# Nanobody substitutions against a cupin domain-containing protein from Actinomycetes

Target sequence: MPLARGQVKHALPTLGENTATVVVQHIVMPPGGTTGWHYHPGPLLVVVSQGTLTHTLASDLSTETATAGQAFVEAAGLEHGHVGDNLGTEDLIMYAVYFLPAPDSPLAIDMDLPRPGPAGEPDTAPHP

Starting nanobody, numbered sequentially like the target: EVQLVESGGGLVQAGGSLRLSCVASGITVSESYLAWYRQPPGNERDWVATIYKEFIVYADSVKGRFTVSRDNAKNTLYLQMNSLEPEDTATYYCWDAGNNIWGQGTLVTVSS

Predicted complex (target, then binder):
Amino acid sequence: MPLARGQVKHALPTLGENTATVVVQHIVMPPGGTTGWHYHPGPLLVVVSQGTLTHTLASDLSTETATAGQAFVEAAGLEHGHVGDNLGTEDLIMYAVYFLPAPDSPLAIDMDLPRPGPAGEPDTAPHP
Amino acid sequence: EVQLVESGGGLVQAGGSLRLSCVASGITVSESYLAWYRQPPGNERDWVATIYKEFIVYADSVKGRFTVSRDNAKNTLYLQMNSLEPEDTATYYCWDAGNNIWGQGTLVTVSS
């Protein structure tokens, strides 16, 4: 559930230029948890407060990690679809600030994509 | 055995067009998560485009100029490259994400 929702009173520069609504969300993901593939209608700022997020892009299947004390921006749009996983042994705790284009924008839009191996990594899974 | 074989590369003048082909065996192109990459001379491999069913996305540098498509009867992935520029010079590879298999590549050279 979101922590807060507010309507943008004055235009936001740069990151939030086309933002109508801001949502602040507290996310707790148990070990083994996943967001599933999705994309966002607007950009968001993510701050990791506990654990490690494994973040994989749908476009090139590249993977990066973000740990406690790190922050990053996720871009909007289908071309920036991604999945977040908690591959660690503790809860992953994050705070997300969404910059949404409309008052009724969803936070995320699910994508029906398979989970192939990362680009450039050898993968011998189900053959043999 | 999964195999991907690229073809269609060559020398073309700036502003020209080329269509690359990637003929697949051991997979069904219409059901596969496939991508085009390119490696400019002396540089690292760069992502170009990805296709999986109706999910089709492009790198910013090629949007509006390149189009990916498939011919399911020929089990072939295509990359149509229009308005080519010298910076598009690279060896182009197709990639099957599911099996992590790369083709051997096809060289595209764009001259001024």
């Amino acid at each position: 559930m979101p922590l807060a929702r507010g309507q943008v009173k004055h235009a936001l520069p740069t990151l939030g230029e086309n933002t109508a609504t801001v949502v602040v969300q507290h996310i707790v993901m148990p070990p083994g948890g996943t967001t599933g593939w999705h994309y966002h209608p607007g950009p968001l700022l993510v701050v990791v407060s506990q654990g490690t997020l494994t973040h994989t892009l749908a476009s090139d299947l590249s993977t990066e990690t973000a740990t406690a004390g790190q922050a990053f921006v996720e871009a909007a749009g289908l071309e920036h679809g991604h999945v977040g996983d908690n591959l660690g042994t503790e809860d992953l705790i994050m705070y997300a600030v969404y910059f949404l284009p409309a008052p009724d924008s969803p936070l995320a839009i699910d994508m029906d994509l398979p989970r192939p191996g990362p680009a450039g990594e050898p993968d011998t899974a189900p053959h043999p | 055995e999964v195999q991907l074989v690229e073809s269609g590369g060559g020398l073309v003048q700036a502003g020209g067009s080329l269509r690359l082909s990637c003929v697949a065996s051991g997979i069904t192109v219409s059901e596969s998560y496939l991508a085009w990459y390119r490696q400019p001379p002396g540089n690292e491999r760069d992502w170009v485009a990805t296709i999986y069913k109706e999910f089709i996305v492009y790198a910013d540098s090629v949007k509006g100029r390149f189009t990916v498509s498939r011919d399911n009867a020929k089990n072939t992935l295509y990359l149509q490259m229009n308005s080519l520029e010298p910076e598009d010079t690279a060896t182009y590879y197709c990639w099957d994400a599911g099996n992590n298999i790369w083709g051997q590549g096809t060289l595209v050279t764009v001259s001024s």

All structures and binding effects described here are inferred by computation rather than measured.

## Aspartate in place of Tyr33, histidine in place of Phe55, aspartate in place of Asn100

The starting nanobody is the first reference. Its Tyr33 (CDR1) hydrogen-bonds to the backbone of target Ala58 and rests against Leu61, Leu113 and Pro114. Its Phe55 (CDR2) meets target Ala58, Leu78, Met111 and Leu113, while Asn100 (CDR3) has no stable partner.

These substitutions are predicted to make the binder far inferior to the reference. No reliable pose emerges, perhaps because polar groups suit these hydrophobic surfaces poorly.

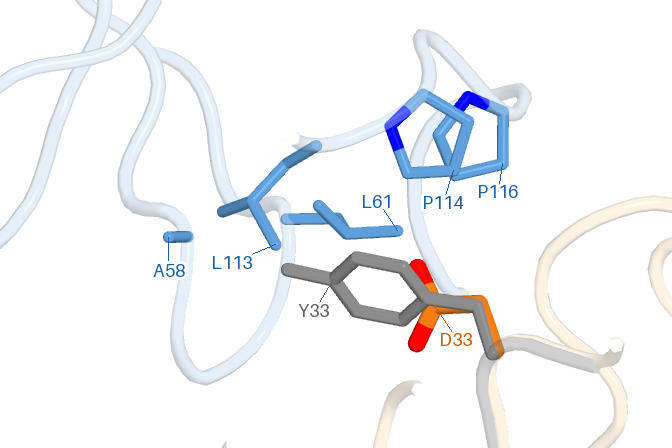
Aspartate in place of Tyr33, overlaid on the reference pose near target Ala58 and Leu61, with the old side chain gray, the new orange and the target blue. These views use one predicted model apiece and draw its polar contacts as dashes; the text goes by what most predictions agree on, which may be fewer bonds.

## Arginine in place of Tyr33, leucine in place of Phe55, arginine in place of Gly98

Both binder rings lie against target Leu113, whereas Gly98 (CDR3) makes no lasting contact.

This candidate brings a large predicted loss of affinity. Its placement is uncertain, and a charge beside target Leu61 may be costly.

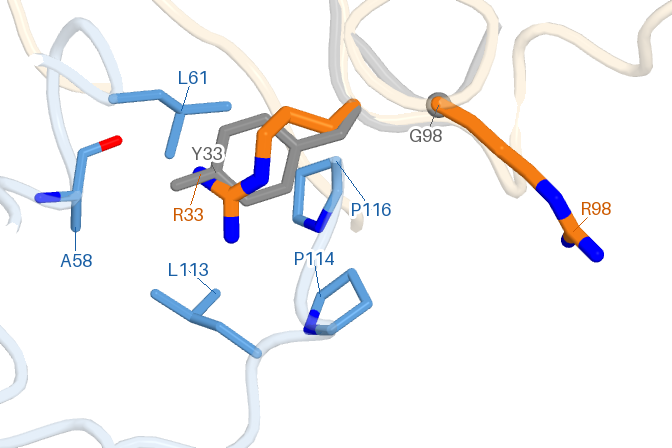
Arginines at 33 and 98, overlaid on the reference pose near target Leu61 and Pro114.

## Phenylalanine in place of Tyr33, isoleucine in place of Phe55, threonine in place of Asn100

Tyr33 bonds to target Ala58, Phe55 covers target Leu78 and Met111, and Asn100 is unengaged.

The computed verdict on binding is strongly unfavorable. With no dependable pose, one can only suspect that hydrophobicity cannot replace the lost hydroxyl and ring.

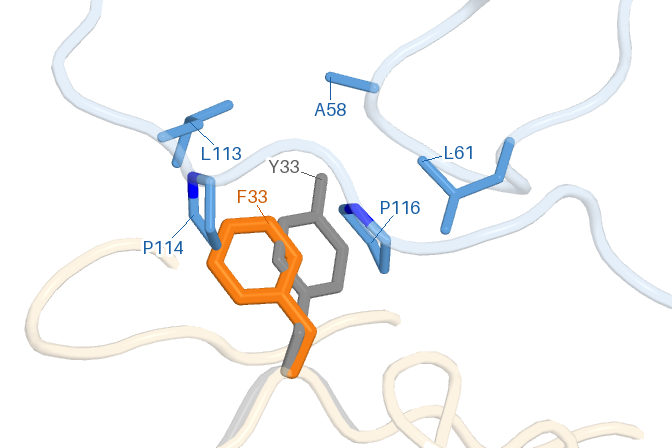
Phenylalanine at 33, overlaid on the reference pose near target Ala58 and Leu61.

## Isoleucine in place of Tyr52, tyrosine in place of Phe55, tryptophan in place of Val57

Within CDR2, Tyr52 touches target Leu113 and Pro114, Phe55 the patch around target Met111, and Val57 target Ser59, Leu78 and Glu79.

Predicted binding is improved, and this candidate becomes the reference. The pose shifts. Ile52 retains its partners, and Tyr55 keeps target Leu78, Met111 and Leu113. Trp57 spans target Ala58, Ser59, Glu79 and Met111 and hydrogen-bonds to the Leu78 backbone. Binder Lys53 gains a salt bridge and a backbone hydrogen bond with target Asp112. The indole's broad face and NH donor plausibly help, although no substitution is tested alone.

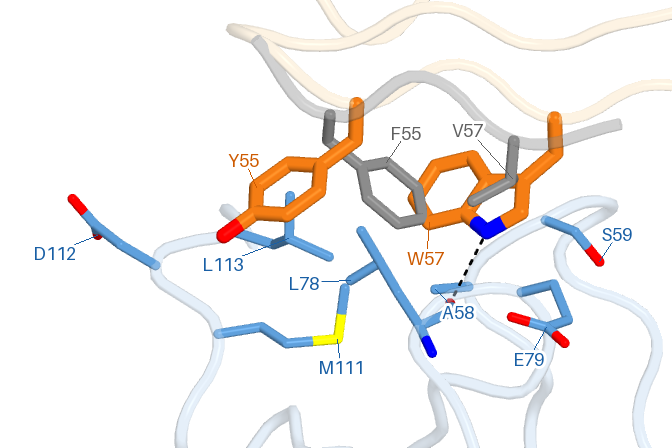
Tryptophan at 57 and tyrosine at 55 beside target Leu78, Glu79 and Met111.

## Asparagine in place of Trp57, tyrosine in place of Trp95, leucine in place of Ala97

Trp57 bonds to target Leu78. In CDR3, Trp95 meets target Leu61 and Pro122, and Ala97 grazes Leu61 and Pro116.

The resulting binder is expected to be much weaker than the reference. It finds no convincing pose, possibly because asparagine cannot cover the indole's footprint.

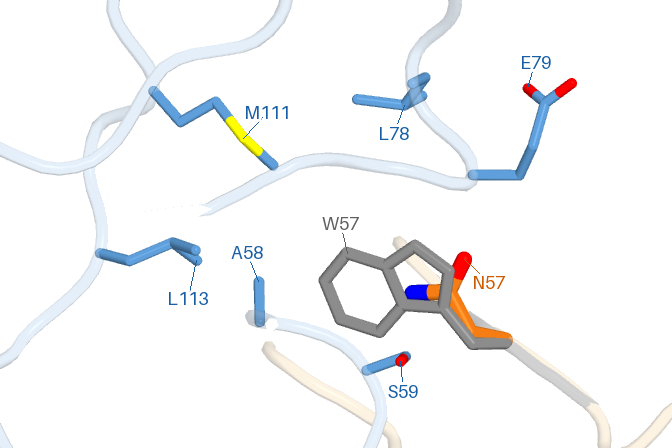
Asparagine at 57, overlaid on the reference pose near target Ser59 and Leu78.

## Valine in place of Tyr33, lysine in place of Trp57, valine in place of Asn100

In the reference, Tyr33, Trp57 and Asn100 hydrogen-bond to target Ala58, Leu78 and Asp123, respectively.

Predicted affinity falls sharply, and the pose is unresolved. Removing aromatic surface and hydrogen bonds together is a likely cause.

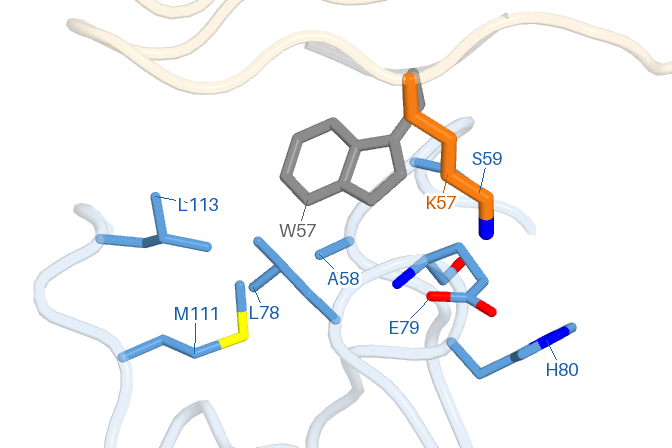
Lysine at 57, overlaid on the reference pose near target Leu78 and Glu79.

## Isoleucine in place of Tyr55, tyrosine in place of Ala97, valine in place of Gly98

Tyr55 lies against target Leu78, Met111 and Leu113, while Ala97 and Gly98 skim the target around Pro116.

The modelled effect on binding is very unfavorable. No trustworthy pose results, and the missing ring at 55 may contribute.

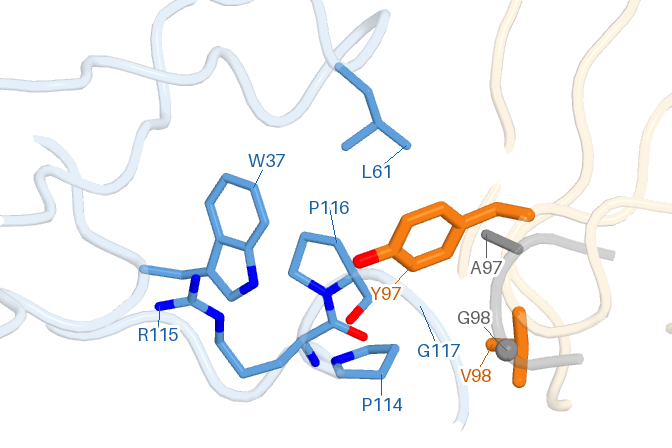
Tyrosine at 97 and valine at 98 near target Leu61 and Pro116.

## Leucine in place of Ile52, glycine in place of Ala97, leucine in place of Asn100

Ile52 contacts target Leu113 and Pro114, Ala97 brushes target Leu61, and Asn100 bonds to target Asp123.

Binding is predicted to be severely impaired. No pose is well supported, and the original contacts do not readily explain so large an effect.

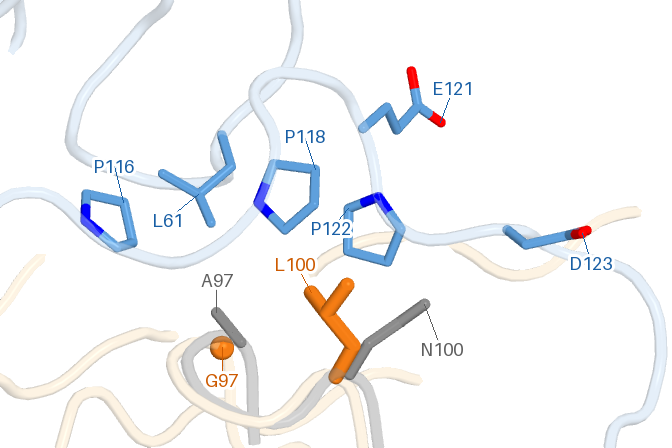
Leucine at 100 and glycine at 97 near target Pro116 and Asp123.

## Methionine in place of Tyr33, glycine in place of Ala97, leucine in place of Gly98

Tyr33 now touches target Leu61, Pro114 and Pro116 besides bonding to Ala58. Ala97 and Gly98 make only glancing contact.

This candidate is predicted to bind less well than the reference. In a shifted pose, Met33 keeps only target Leu61, Gly97 remains peripheral, and Leu98 reaches target Pro114 and Pro116. That added packing apparently fails to offset the losses at 33.

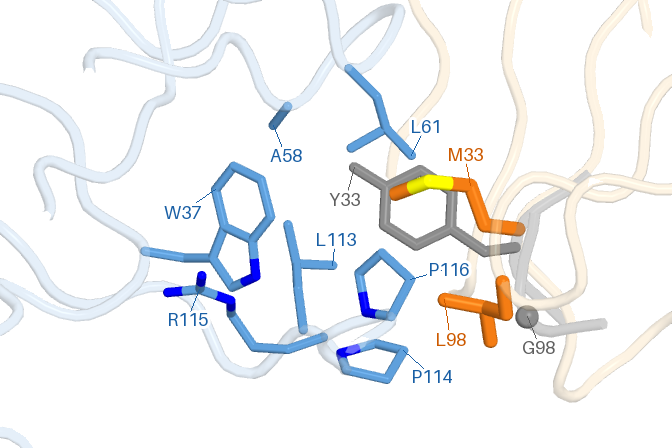
Methionine at 33 and leucine at 98 near target Leu61, Pro114 and Pro116.

## Alanine in place of Ser32, phenylalanine in place of Tyr33, tyrosine in place of Ala97

Ser32 (CDR1) has no steady partner, Tyr33 bonds to target Ala58, and Ala97 grazes target Leu61 and Pro116.

The prediction is a loss of affinity. Ala32 stays unengaged, Phe33 meets target Trp37, Ala58, Leu61 and Leu113, and Tyr97 presses against Leu61 and Pro116. The Ala58 hydrogen bond disappears, and binder Lys53 trades its salt bridge for contact with target Leu113. These polar losses may outweigh the extra packing.

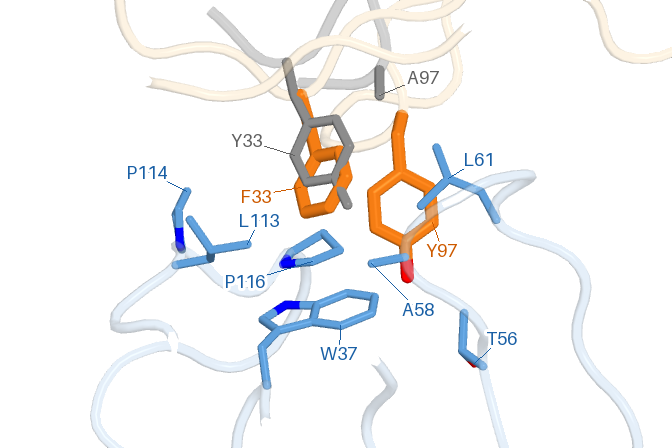
Phenylalanine at 33 and tyrosine at 97 near target Trp37, Ala58 and Leu61.

## Arginine in place of Tyr33, tryptophan in place of Tyr55, valine in place of Trp57

Tyr33 and Trp57 bond to the target backbone, and Tyr55 covers target Leu78, Met111 and Leu113.

The computed assessment of binding is highly unfavorable. No credible pose forms, perhaps because both backbone anchors are removed.

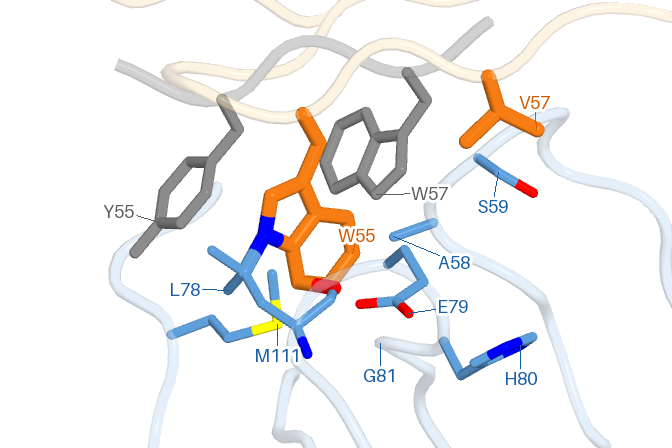
Tryptophan at 55 and valine at 57 near target Leu78 and Met111.

## Tyrosine in place of Trp95, isoleucine in place of Gly98, glycine in place of Asn100

Trp95 contacts target Leu61 and Pro122, Gly98 brushes target Pro116 and Gly117, and Asn100 bonds to target Asp123.

Modelled binding is improved, and this candidate becomes the reference. Tyr95 meets target Ala119, Ile98 lies against target Pro114, and Gly100 skims target Pro118 and Gly120. The backbones of Ile98 and Ala97 hydrogen-bond to that of target Gly117. This pairing with the proline-rich loop probably outweighs the lost Asp123 bond, though the credit cannot be divided among the substitutions.

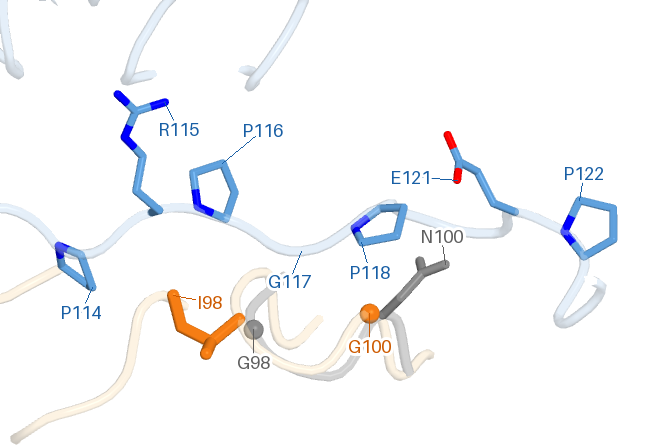
Isoleucine at 98 and glycine at 100 along target Pro114, Gly117 and Pro118.

## Leucine in place of Ile52, phenylalanine in place of Tyr55, arginine in place of Ile98

Both isoleucines touch target Pro114, and Tyr55 adjoins target Leu113.

The new binder is expected to fall far below the reference. Its pose is indeterminate, and arginine may be a poor neighbor for target Pro114 and Arg115.

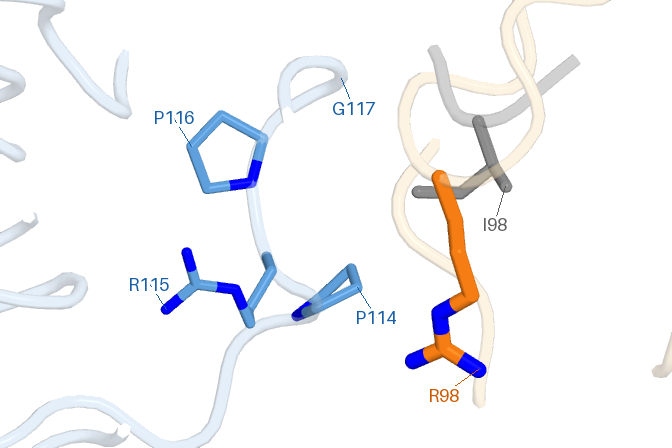
Arginine at 98 near target Pro114, Arg115 and Gly117.

## Tryptophan in place of Tyr55, valine in place of Trp57, glycine in place of Ile98

Tyr55 and Trp57 share target Leu78 and Met111, while Ile98 engages target Pro114 and Gly117.

Predicted affinity drops steeply. As the pose shifts, Trp55 exchanges target Leu113 for Tyr39, and Val57 keeps only target Ser59 and Glu79. Gly98 preserves the Gly117 bond, but both it and Ile52 lose Pro114. Binder Thr50 gains packing with target Ser59, seemingly too little to compensate.

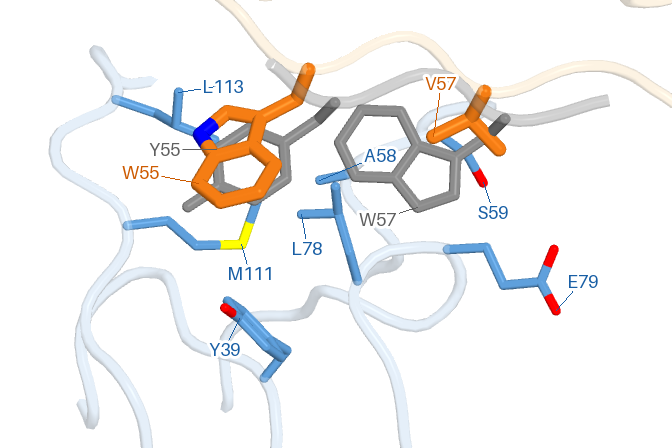
Valine at 57 and tryptophan at 55 near target Tyr39, Ser59 and Leu78.

## Phenylalanine in place of Tyr55, phenylalanine in place of Tyr95, lysine in place of Ala97

Tyr55 covers the patch around target Met111, Tyr95 touches target Ala119, and Ala97 pairs with target Gly117.

The predicted effect on binding is strongly adverse. Phe55 keeps the same partners, but Phe95 disengages. Lys97 leaves Gly117, contacts target Asp60 and Leu61, and bonds to the Asp60 backbone. Binder Tyr37 loses its own bond there, and Tyr33 loses Leu61, suggesting that lysine displaces established contacts.

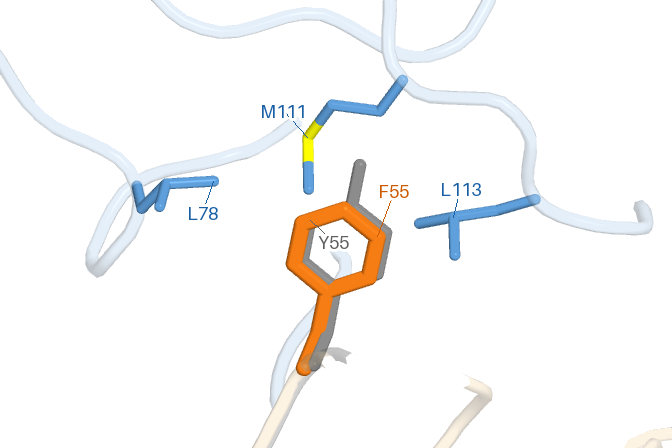
Phenylalanine at 55 beside target Leu78, Met111 and Leu113.

## Phenylalanine in place of Tyr33, leucine in place of Tyr55, valine in place of Ile98

Tyr33 bonds to target Ala58, Tyr55 meets target Met111, and Ile98 rests against target Pro114.

Computed binding is greatly impaired, with no settled pose. Each side chain shrinks, so small losses may accumulate.

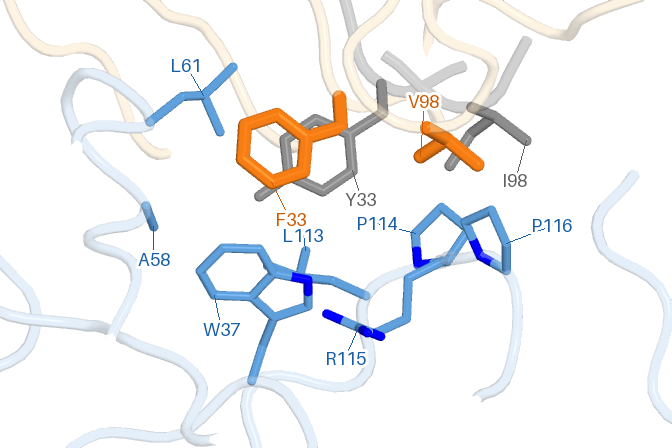
Phenylalanine at 33 and valine at 98 near target Ala58 and Pro114.

## Isoleucine in place of Tyr33, arginine in place of Lys53, tryptophan in place of Tyr55

Tyr33 anchors to target Ala58, Lys53 pairs with target Asp112, and Tyr55 lies beside target Leu113.

These substitutions are expected to leave the binder far weaker than the reference. No reliable pose appears. Arginine conserves the charge, so the altered rings may matter more.

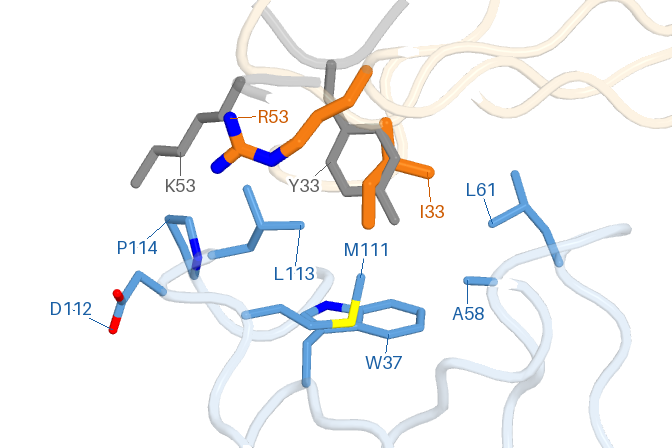
Isoleucine at 33 and arginine at 53 near target Ala58 and Asp112.

## What the target asks of a binder

The best design carries Ile52, Tyr55, Trp57, Tyr95, Ile98 and Gly100. It has a confidently modelled interface and is predicted to bind far better than the starting nanobody.

Final sequence: EVQLVESGGGLVQAGGSLRLSCVASGITVSESYLAWYRQPPGNERDWVATIIKEYIWYADSVKGRFTVSRDNAKNTLYLQMNSLEPEDTATYYCYDAINGIWGQGTLVTVSS

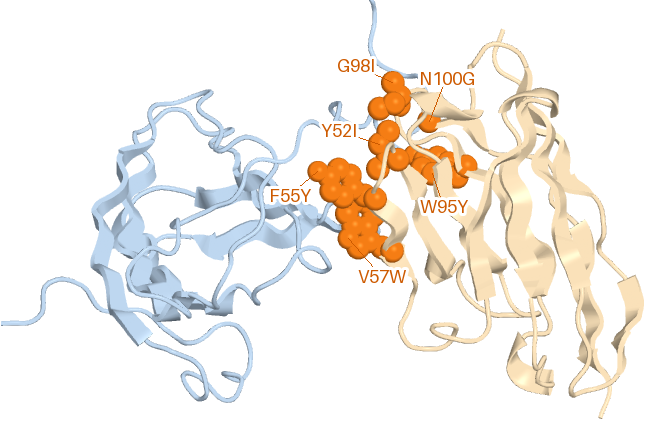
The final complex, with the target pale blue, the binder pale orange and side chains that differ from the start as orange spheres.

The predictions favor hydrophobic side chains that also hydrogen-bond to the backbone of target loops. Binder Tyr33 serves target Ala58 in this way, and Trp57 serves Leu78. Framework Tyr37 and Trp47, with Thr50 of CDR2, bond to target Ser59 and Asp60.

Around these anchors, the models favor tyrosine at 55 against target Leu78, Met111 and Leu113, lysine at 53 opposite Asp112, and isoleucines at 52 and 98 against Pro114. In CDR3, they favor Tyr95 beside target Ala119, with Ala97 and Ile98 pairing with the Gly117 backbone.

The predictions disfavor replacing Tyr33, shrinking Trp57, exchanging Tyr55 for an aliphatic residue or tryptophan, and placing long cationic side chains at 97 or 98. Because every candidate combines substitutions, these preferences remain inferences about individual positions.